The target was a DUF892 family protein from Sphingomonas.

Target sequence: MSQLATTPLDLFILALQDLHDGECAWTDRVPGIAERIEDERLAAALQSATGQGRERADRLAAIATALRVDIAGAENIWLRAILEDAHRDTTMIEQGPLLDIALIGAFRKGVQADRVSYETAIALARSLGLGDAERAMTLSRDQLTGTDETLAGLLQEIAARSVLPAESR

Starting nanobody (VHH), numbered sequentially along the chain: EVQLLESGGGLVQPGGSLRLSCAASGRGFIILYMAWFRQAPGKERELVSEIRPFGQIKYADSVKGRFTISRDNSKNTLYLQMNSLKPEDTAVYYCNALVVYRGVLGDYWGQGTLVTVSS

The two are predicted to dock like this:
Amino acid sequence: MSQLATTPLDLFILALQDLHDGECAWTDRVPGIAERIEDERLAAALQSATGQGRERADRLAAIATALRVDIAGAENIWLRAILEDAHRDTTMIEQGPLLDIALIGAFRKGVQADRVSYETAIALARSLGLGDAERAMTLSRDQLTGTDETLAGLLQEIAARSVLPAESR
Amino acid sequence: EVQLLESGGGLVQPGGSLRLSCAASGRGFIILYMAWFRQAPGKERELVSEIRPFGQIKYADSVKGRFTISRDNSKNTLYLQMNSLKPEDTAVYYCNALVVYRGVLGDYWGQGTLVTVSS
Repeated sequence: MSQLATTPLDLFILALQDLHDGECAWTDRVPGIAERIEDERLAAALQSATGQGRERADRLAAIATALRVDIAGAENIWLRAILEDAHRDTTMIEQGPLLDIALIGAFRKGVQADRVSYETAIALARSLGLGDAERAMTLSRDQLTGTDETLAGLLQEIAARSVLPAESR
Repeated sequence: EVQLLESGGGLVQPGGSLRLSCAASGRGFIILYMAWFRQAPGKERELVSEIRPFGQIKYADSVKGRFTISRDNSKNTLYLQMNSLKPEDTAVYYCNALVVYRGVLGDYWGQGTLVTVSS
């Protein structure tokens, strides 16, 4: 973007582009990070979440098409940094339950950041009378809520397993 | 129930100027995008100029430097200042808007205003 946002529509387009970049970054990066996951249920949950992220990106692109605007144009700095931190965890933590726990924490931060951004975009869509966009983004926000709930449950289960007695070698 | 009405067309000599207006009327609508198109006899309708989000303005190459688009949001009115007119600019000029009305996104067109540039 070479010009400042000065209208609610401008801000909505910026939000749309930022969300889309974030969903693309997620779907591009999470599979590689997830290869280091030990717990099969967590791996399956992230695979499902990646598929949902692709669906969300498609919904955002459809909104941009309806508005006759380019979906490209913004970079989601926050989500990209969260994903970089998650990658860094894979180089600092031994593969196993502790890495799985750390990665859940990182991914939940990303999910929550995404949800907050969707709430802002939904409010703008409502104010602009963009009913189809509002409904599509609400579906996306609700998917993120479900993903966070799944990851929270897995955190509890995996953390409980990571407390084991000292073992003979 | 959104209506677009163009005005300001007419006959002008080469090198002359005209100012077109497009007033949007009705209630309960939000205009997202406005543009001018034109259609010469026997030709397809072509984009002349548009105001895009972030205040980005685009012009067809054939009118750059001669035409200026502007918008008065308080009056829901789009303008096209046409200077240094050429016979090739002869066309019916149409106002186009992308509008949200009662939650439905729609593409609206005016009836057109004729511009004739001749010696």

All structures and binding changes described here came from computational predictions, and none was measured.

The first trial swapped the nanobody's Tyr33 to Glu in CDR1, and the variant underperformed the starting design in silico. Neither sequence was placed on the target with any certainty, so contacts could not explain the cost of trading an aromatic ring for a negative charge. The starting design remained the incumbent, the best design so far.

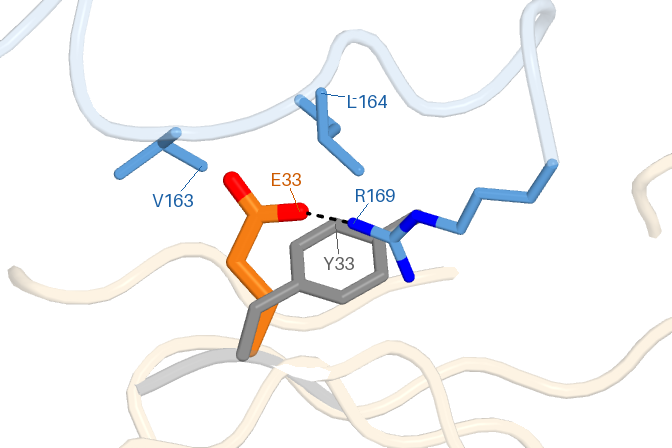
Tyr33 to Glu near target Val163, Leu164 and Arg169, with the old binder laid onto the new pose, the old side chain in gray, the new one in orange and target residues in blue. The close-ups each come from a single predicted structure, whose polar contacts are dashed; the text follows the consensus of the predictions, so the two can differ.

Swapping Arg102 to Asp in CDR3 was predicted to be harmful. The charge was reversed, but the binding mode was uncertain both before and after, leaving no interaction to blame. Arg102 was kept.

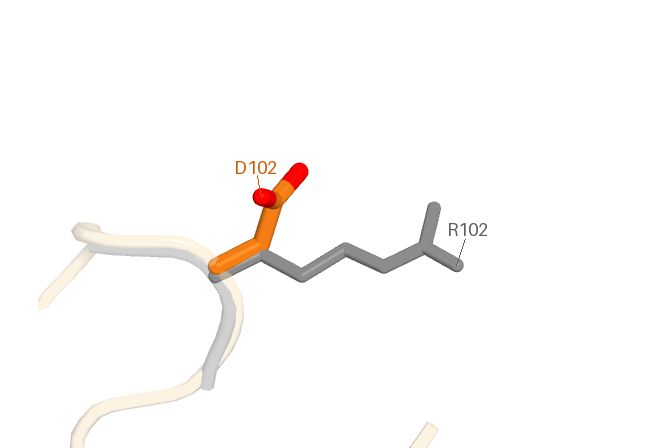
Arg102 to Asp, with no target residue close enough to be drawn.

With Gly55 to Ser in CDR2, the nanobody was predicted to bind far better. A well-defined pose appeared, although Ser55 itself only grazed target Gln3 and Thr6. Such light contact seemed too little to account for the gain. Serine allows fewer backbone conformations than glycine and may have steadied the loop carrying the neighbouring Phe54. This variant became the incumbent.

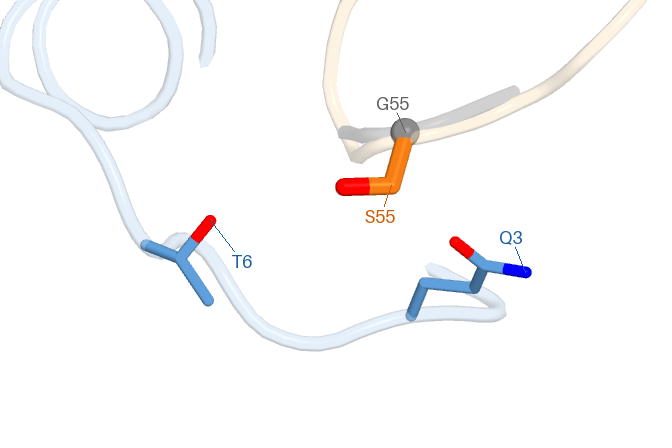
Gly55 to Ser beside target Gln3 and Thr6.

The next trial combined Tyr33 to Glu in CDR1 with Phe54 to Arg and Ser55 to Asn in CDR2, and it underperformed by a wide margin in silico. In the incumbent, Tyr33 hydrogen-bonded to the backbone of target Leu67. Phe54 lay against target Gln3, Ala5, Asp10, Ile13 and Leu14, and its backbone hydrogen-bonded to Asp10. The variant had no reliable pose. Putting charges in place of both rings plausibly removed nonpolar contact, but the swaps could not be judged separately, and all were discarded.

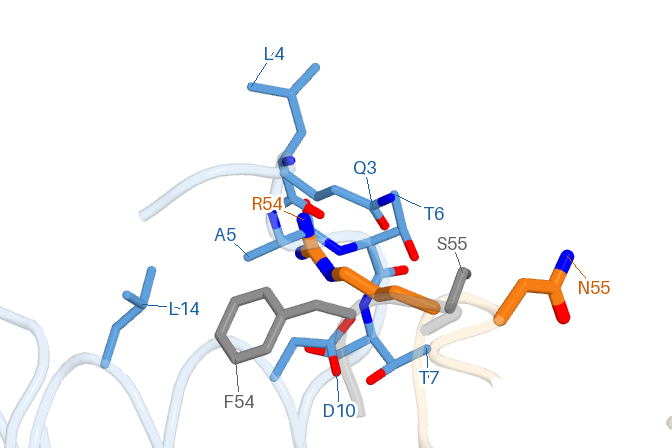
Phe54 to Arg and Ser55 to Asn, with the variant laid onto the earlier pose near target residues including Gln3, Ala5, Asp10 and Leu14.

Leu98 to Tyr, in CDR3, was predicted to be helpful. Leucine had rested against target Leu67 and Arg68. Tyrosine kept those contacts and added a hydrogen bond to the backbone of target Ala66. A ring tipped with a hydroxyl group appeared to suit this site, where a helix ends and nonpolar surface lies beside accessible backbone. Tyr98 was carried forward.

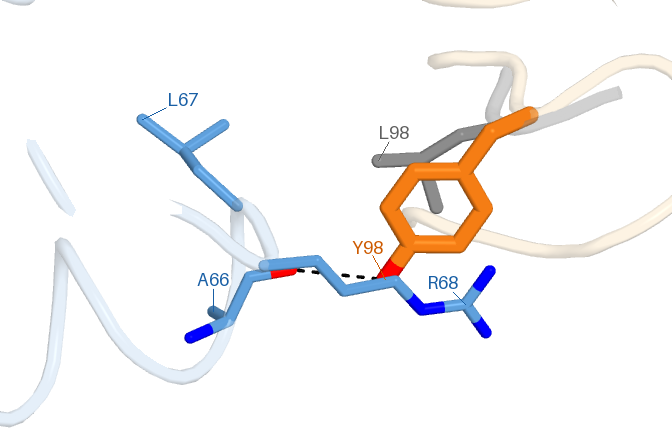
Leu98 to Tyr beside target Ala66, Leu67 and Arg68.

A variant carrying Ile30 to Leu in CDR1, together with Val100 to His and Leu105 to Phe in CDR3, outperformed the incumbent in silico. Leu30 retained the contact with target Leu128 and also reached Leu130. His100 stayed against target Leu130 but lost valine's contact with Gly129, while Phe105 covered the same target residues as leucine had: Ala66, Leu67 and Leu130.

Nearby CDR1 residues also changed partners. The binder's Leu32 gained contact with target Leu67, and its Tyr33 left target Leu9 and Leu67 to lie against Arg68 and hydrogen-bond to it. Fuller coverage of the target's leucines may have helped, though this trial could not credit any single swap. All three entered the incumbent.

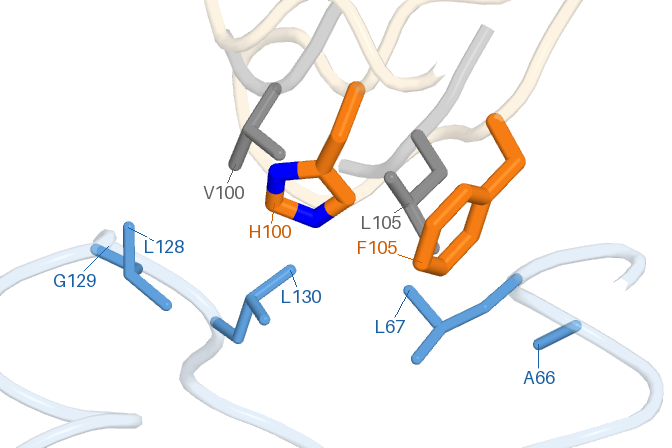
Leu105 to Phe and Val100 to His near target Ala66, Leu67, Leu128, Gly129 and Leu130.

When Phe54 was swapped to Tyr in CDR2, the design was predicted to bind far worse. Phenylalanine had nestled among target Gln3, Leu4, Ala5, Asp10, Ile13 and Leu14. Tyrosine made no consistent contact with the target, and the pose moved. Since the two differ only by a hydroxyl group, the site probably lacked either room or a hydrogen-bonding partner at the tip of the ring. Phe54 stayed.

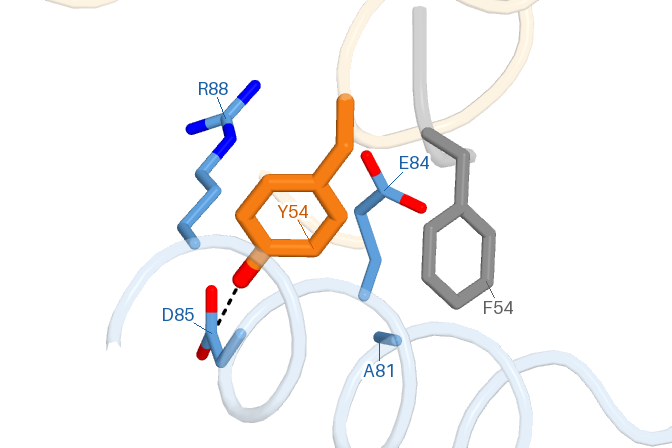
Phe54 to Tyr near target Ala81, Glu84, Asp85 and Arg88, with the old binder laid onto the new pose.

Returning Tyr98 to Leu in CDR3 was predicted to be very harmful. Leucine could not supply the side-chain hydrogen bond to the backbone of target Ala66, and the complex was no longer modelled with confidence. An earlier incumbent had held its pose with Leu98, so the intervening swaps may have made the interface more dependent on tyrosine. Tyr98 was retained.

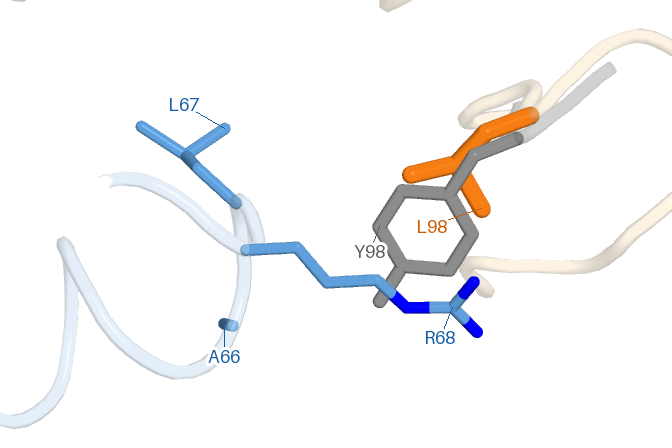
Tyr98 to Leu beside target Ala66, Leu67 and Arg68.

Pro53 to Leu, in CDR2, underperformed severely in silico. Proline had sat against target Ile13, whereas the leucine variant had no dependable pose. Leucine is also nonpolar, so the loss more likely reflected its greater bulk or the removal of proline's restraint on the backbone next to Phe54. The swap was dropped.

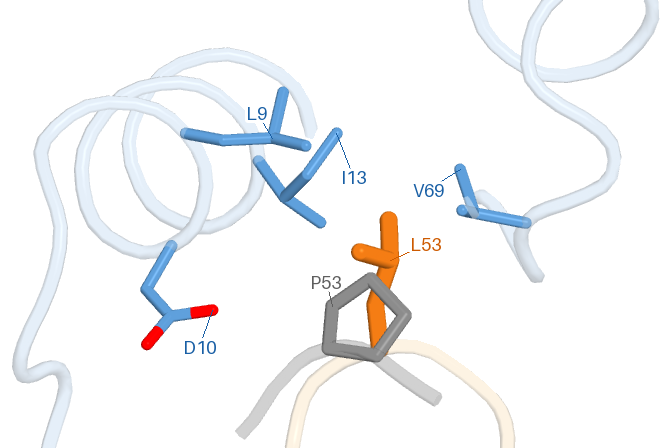
Pro53 to Leu near target Leu9, Asp10, Ile13 and Val69.

The variant with Leu30 to Val in CDR1 was predicted to bind worse. Leucine had spanned target Leu128 and Leu130, but the shorter valine met only Gly129. The binder's Tyr33 moved from target Arg68 back to Leu67, with a hydrogen bond to its backbone, and the binder's His100 gained a hydrogen bond to the backbone of target Gly129. These new bonds apparently did not make up for the lost contacts, and Leu30 was kept.

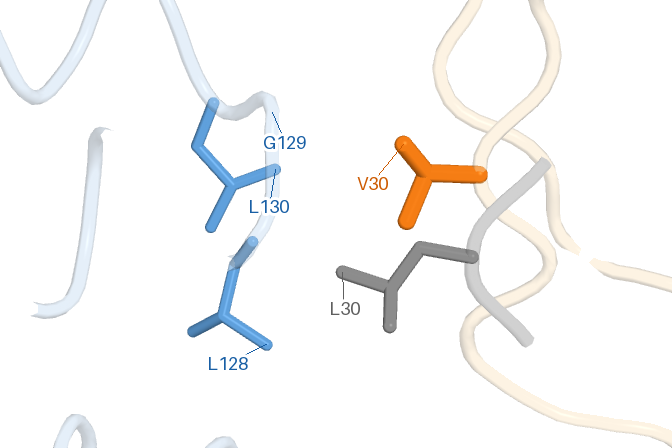
Leu30 to Val beside target Leu128, Gly129 and Leu130.

Swapping Leu32 to Tyr in CDR1 was predicted to do substantial harm. Leucine had fitted against target Leu9 and Leu67, and with tyrosine no credible pose remained. A long, rigid ring with a polar tip was probably a poor match for the space by these aliphatic side chains. The incumbent was unchanged.

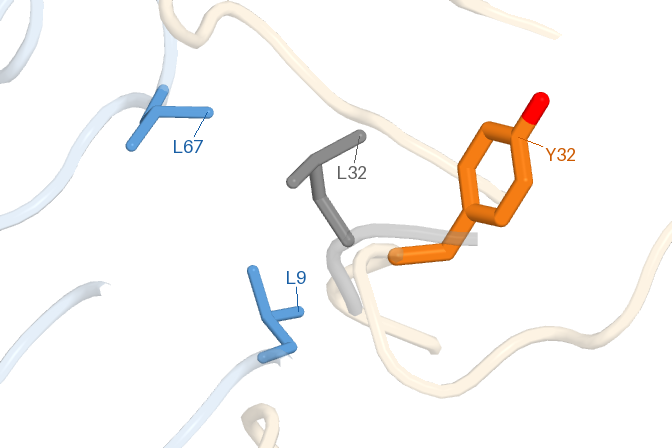
Leu32 to Tyr near target Leu9 and Leu67, with the variant laid onto the earlier pose.

Tyr33 to Asp in CDR1 was then tested with Arg52 to Lys and Gln56 to Arg in CDR2, and the combination was predicted to bind much worse. In the incumbent, Tyr33 lay along target Arg68 and hydrogen-bonded to it, Arg52 hydrogen-bonded to the backbone of that same residue, and Gln56 touched target Gln3. The variant's placement was uncertain. Disturbing the grip on Arg68 was a possible cause, even though aspartate offered a complementary charge, but no swap was isolated. None was adopted.

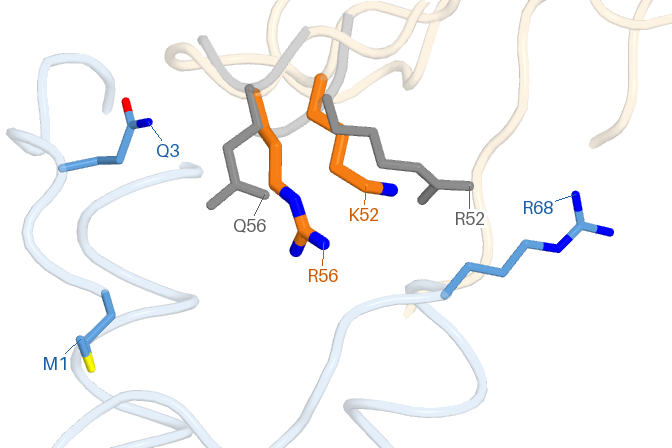
Gln56 to Arg and Arg52 to Lys near target Met1, Gln3 and Arg68, with the variant laid onto the earlier pose.

With Tyr98 to Ser in CDR3, the design greatly underperformed in silico and lost its defined pose. Serine kept a hydroxyl group but was probably too short to reach the backbone of target Ala66 or to cover Leu67 and Arg68. Taken with the leucine result, this suggested that the position benefited from both the ring and the hydroxyl it held out. Tyr98 remained.

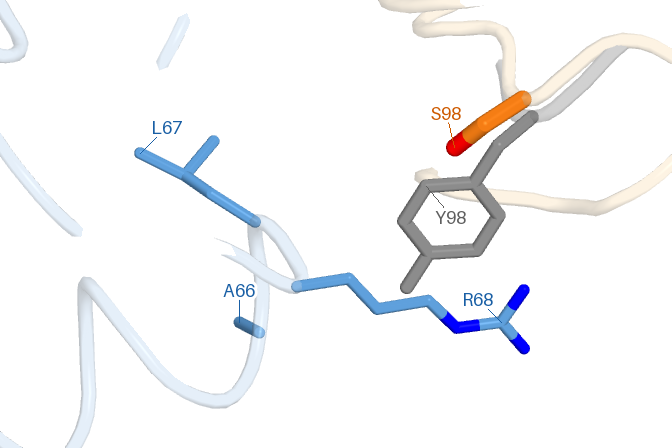
Tyr98 to Ser near target Ala66, Leu67 and Arg68, with the variant laid onto the earlier pose.

Leu30 to Phe, in CDR1, was predicted to be strongly harmful. The pose shifted, and the ring kept contact with target Leu128 but gave up Leu130 for Thr7, Pro8 and Leu9. Touching more residues therefore did not mean a better predicted fit. Valine had seemed too short here and phenylalanine seemed too bulky, so the incumbent kept leucine.

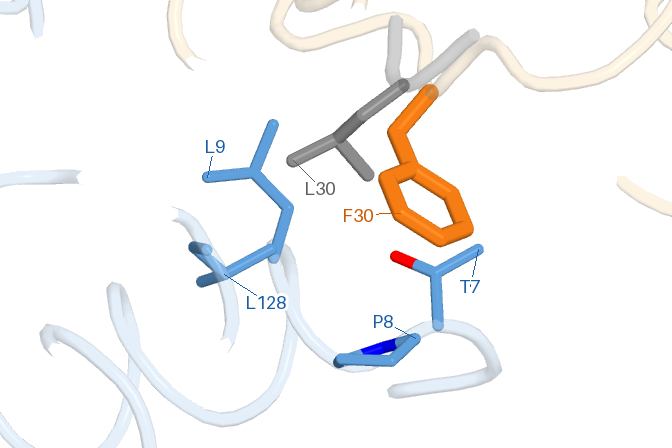
Leu30 to Phe near target Thr7, Pro8, Leu9 and Leu128, with the old binder laid onto the new pose.

A design with Phe105 to Val in CDR3 was predicted to bind far worse. The ring had lain across target Ala66, Leu67 and Leu130, while valine only brushed Ala66 and Leu67 and no longer reached Leu130. Both leucine and phenylalanine had bridged these residues, which suggested that the position needed a nonpolar side chain longer than valine. Phe105 was retained.

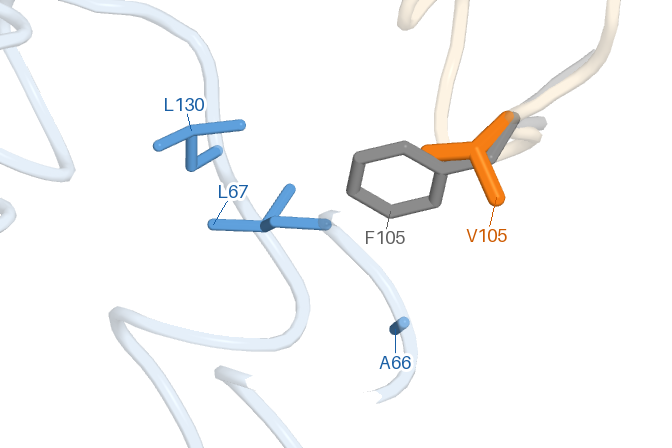
Phe105 to Val beside target Ala66, Leu67 and Leu130.

Leu32 to Ile, in CDR1, outperformed the incumbent in silico. Both isomers contacted target Leu9 and Leu67, so the contacts alone did not explain the difference. Isoleucine branches closer to the backbone and may have fitted the same space more snugly. This variant became the incumbent.

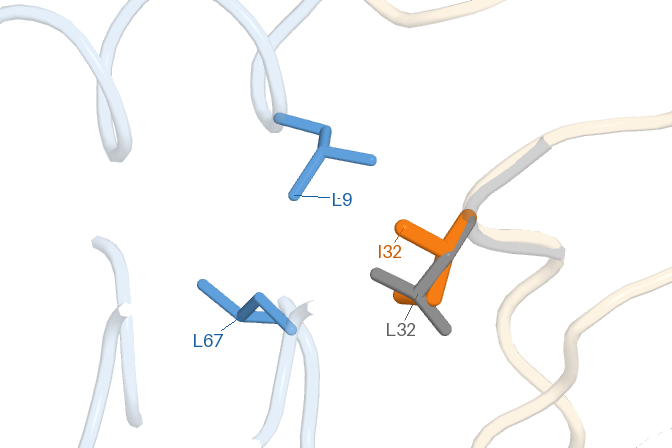
Leu32 to Ile beside target Leu9 and Leu67.

Combining Ile32 to Val in CDR1, Phe54 to Asn in CDR2 and Tyr98 to Arg in CDR3 was predicted to be highly harmful. The swaps shortened the side chain facing target Leu9 and Leu67, removed the ring beside target Ile13 and Leu14, and replaced the tyrosine bonded to the backbone of target Ala66. No trustworthy pose was obtained. Any of these changes could have contributed, and none was kept.

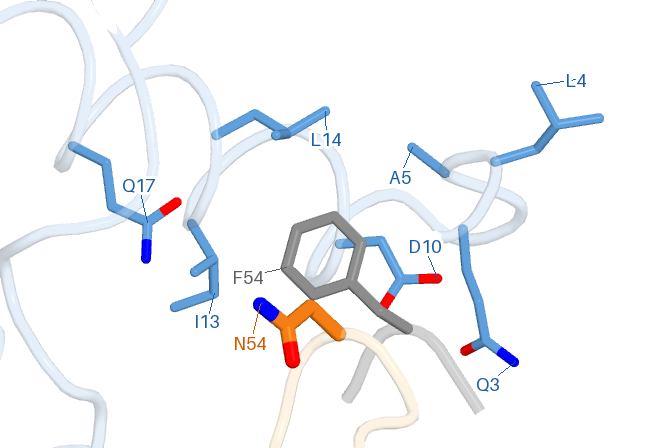
Phe54 to Asn near target residues including Gln3, Ala5, Asp10, Ile13 and Leu14.

The best design overall carried Ile30 to Leu, Leu32 to Ile, Gly55 to Ser, Leu98 to Tyr, Val100 to His and Leu105 to Phe. It was predicted to bind far better than the starting nanobody, and its interface was modelled with confidence.

Final sequence: EVQLLESGGGLVQPGGSLRLSCAASGRGFLIIYMAWFRQAPGKERELVSEIRPFSQIKYADSVKGRFTISRDNSKNTLYLQMNSLKPEDTAVYYCNAYVHYRGVFGDYWGQGTLVTVSS

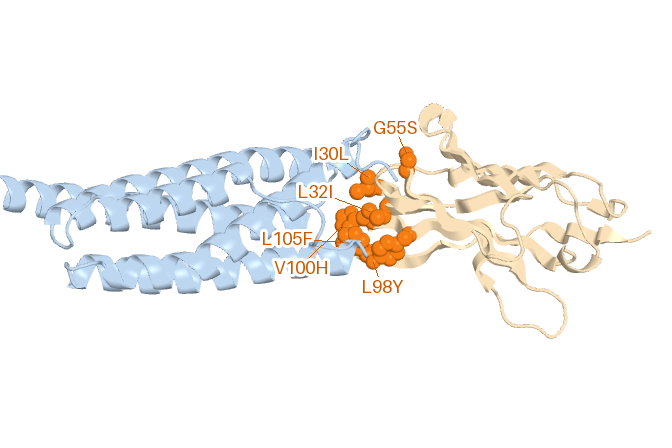
The whole final complex, with the target in pale blue, the binder in pale orange and the side chains that differ from the start as orange spheres.

For this target, the predictions favored closely sized nonpolar side chains on a leucine-rich surface. In CDR2, they favored Phe54 against target Gln3, Ala5, Asp10, Ile13 and Leu14, flanked by Pro53 on target Ile13 and by serine rather than glycine at binder position 55. In CDR1, medium aliphatic residues did best, with Leu30 on target Leu128 and Leu130 and Ile32 on target Leu9 and Leu67. In CDR3, the large Phe105 bridged target Ala66, Leu67 and Leu130, and His100 also met Leu130, although its own contribution was never isolated.

The modelled polar contacts centred on target Ala66 and Arg68. The binder's Tyr98 provided both a ring against target Leu67 and Arg68 and a hydrogen bond to the Ala66 backbone. Target Arg68 was further held by hydrogen bonds from the binder's Tyr33 and Arg52 and by a salt bridge with its Asp107, a position that was not varied. The predictions disfavored aromatic rings at binder positions 30 and 32, valine at 30 or 105, leucine at 53, leucine or serine at 98, and even an added hydroxyl on the ring at 54. Every variant that put a charge in place of Tyr33, Phe54 or Tyr98 also fared worse in silico, though mostly in combination with other swaps.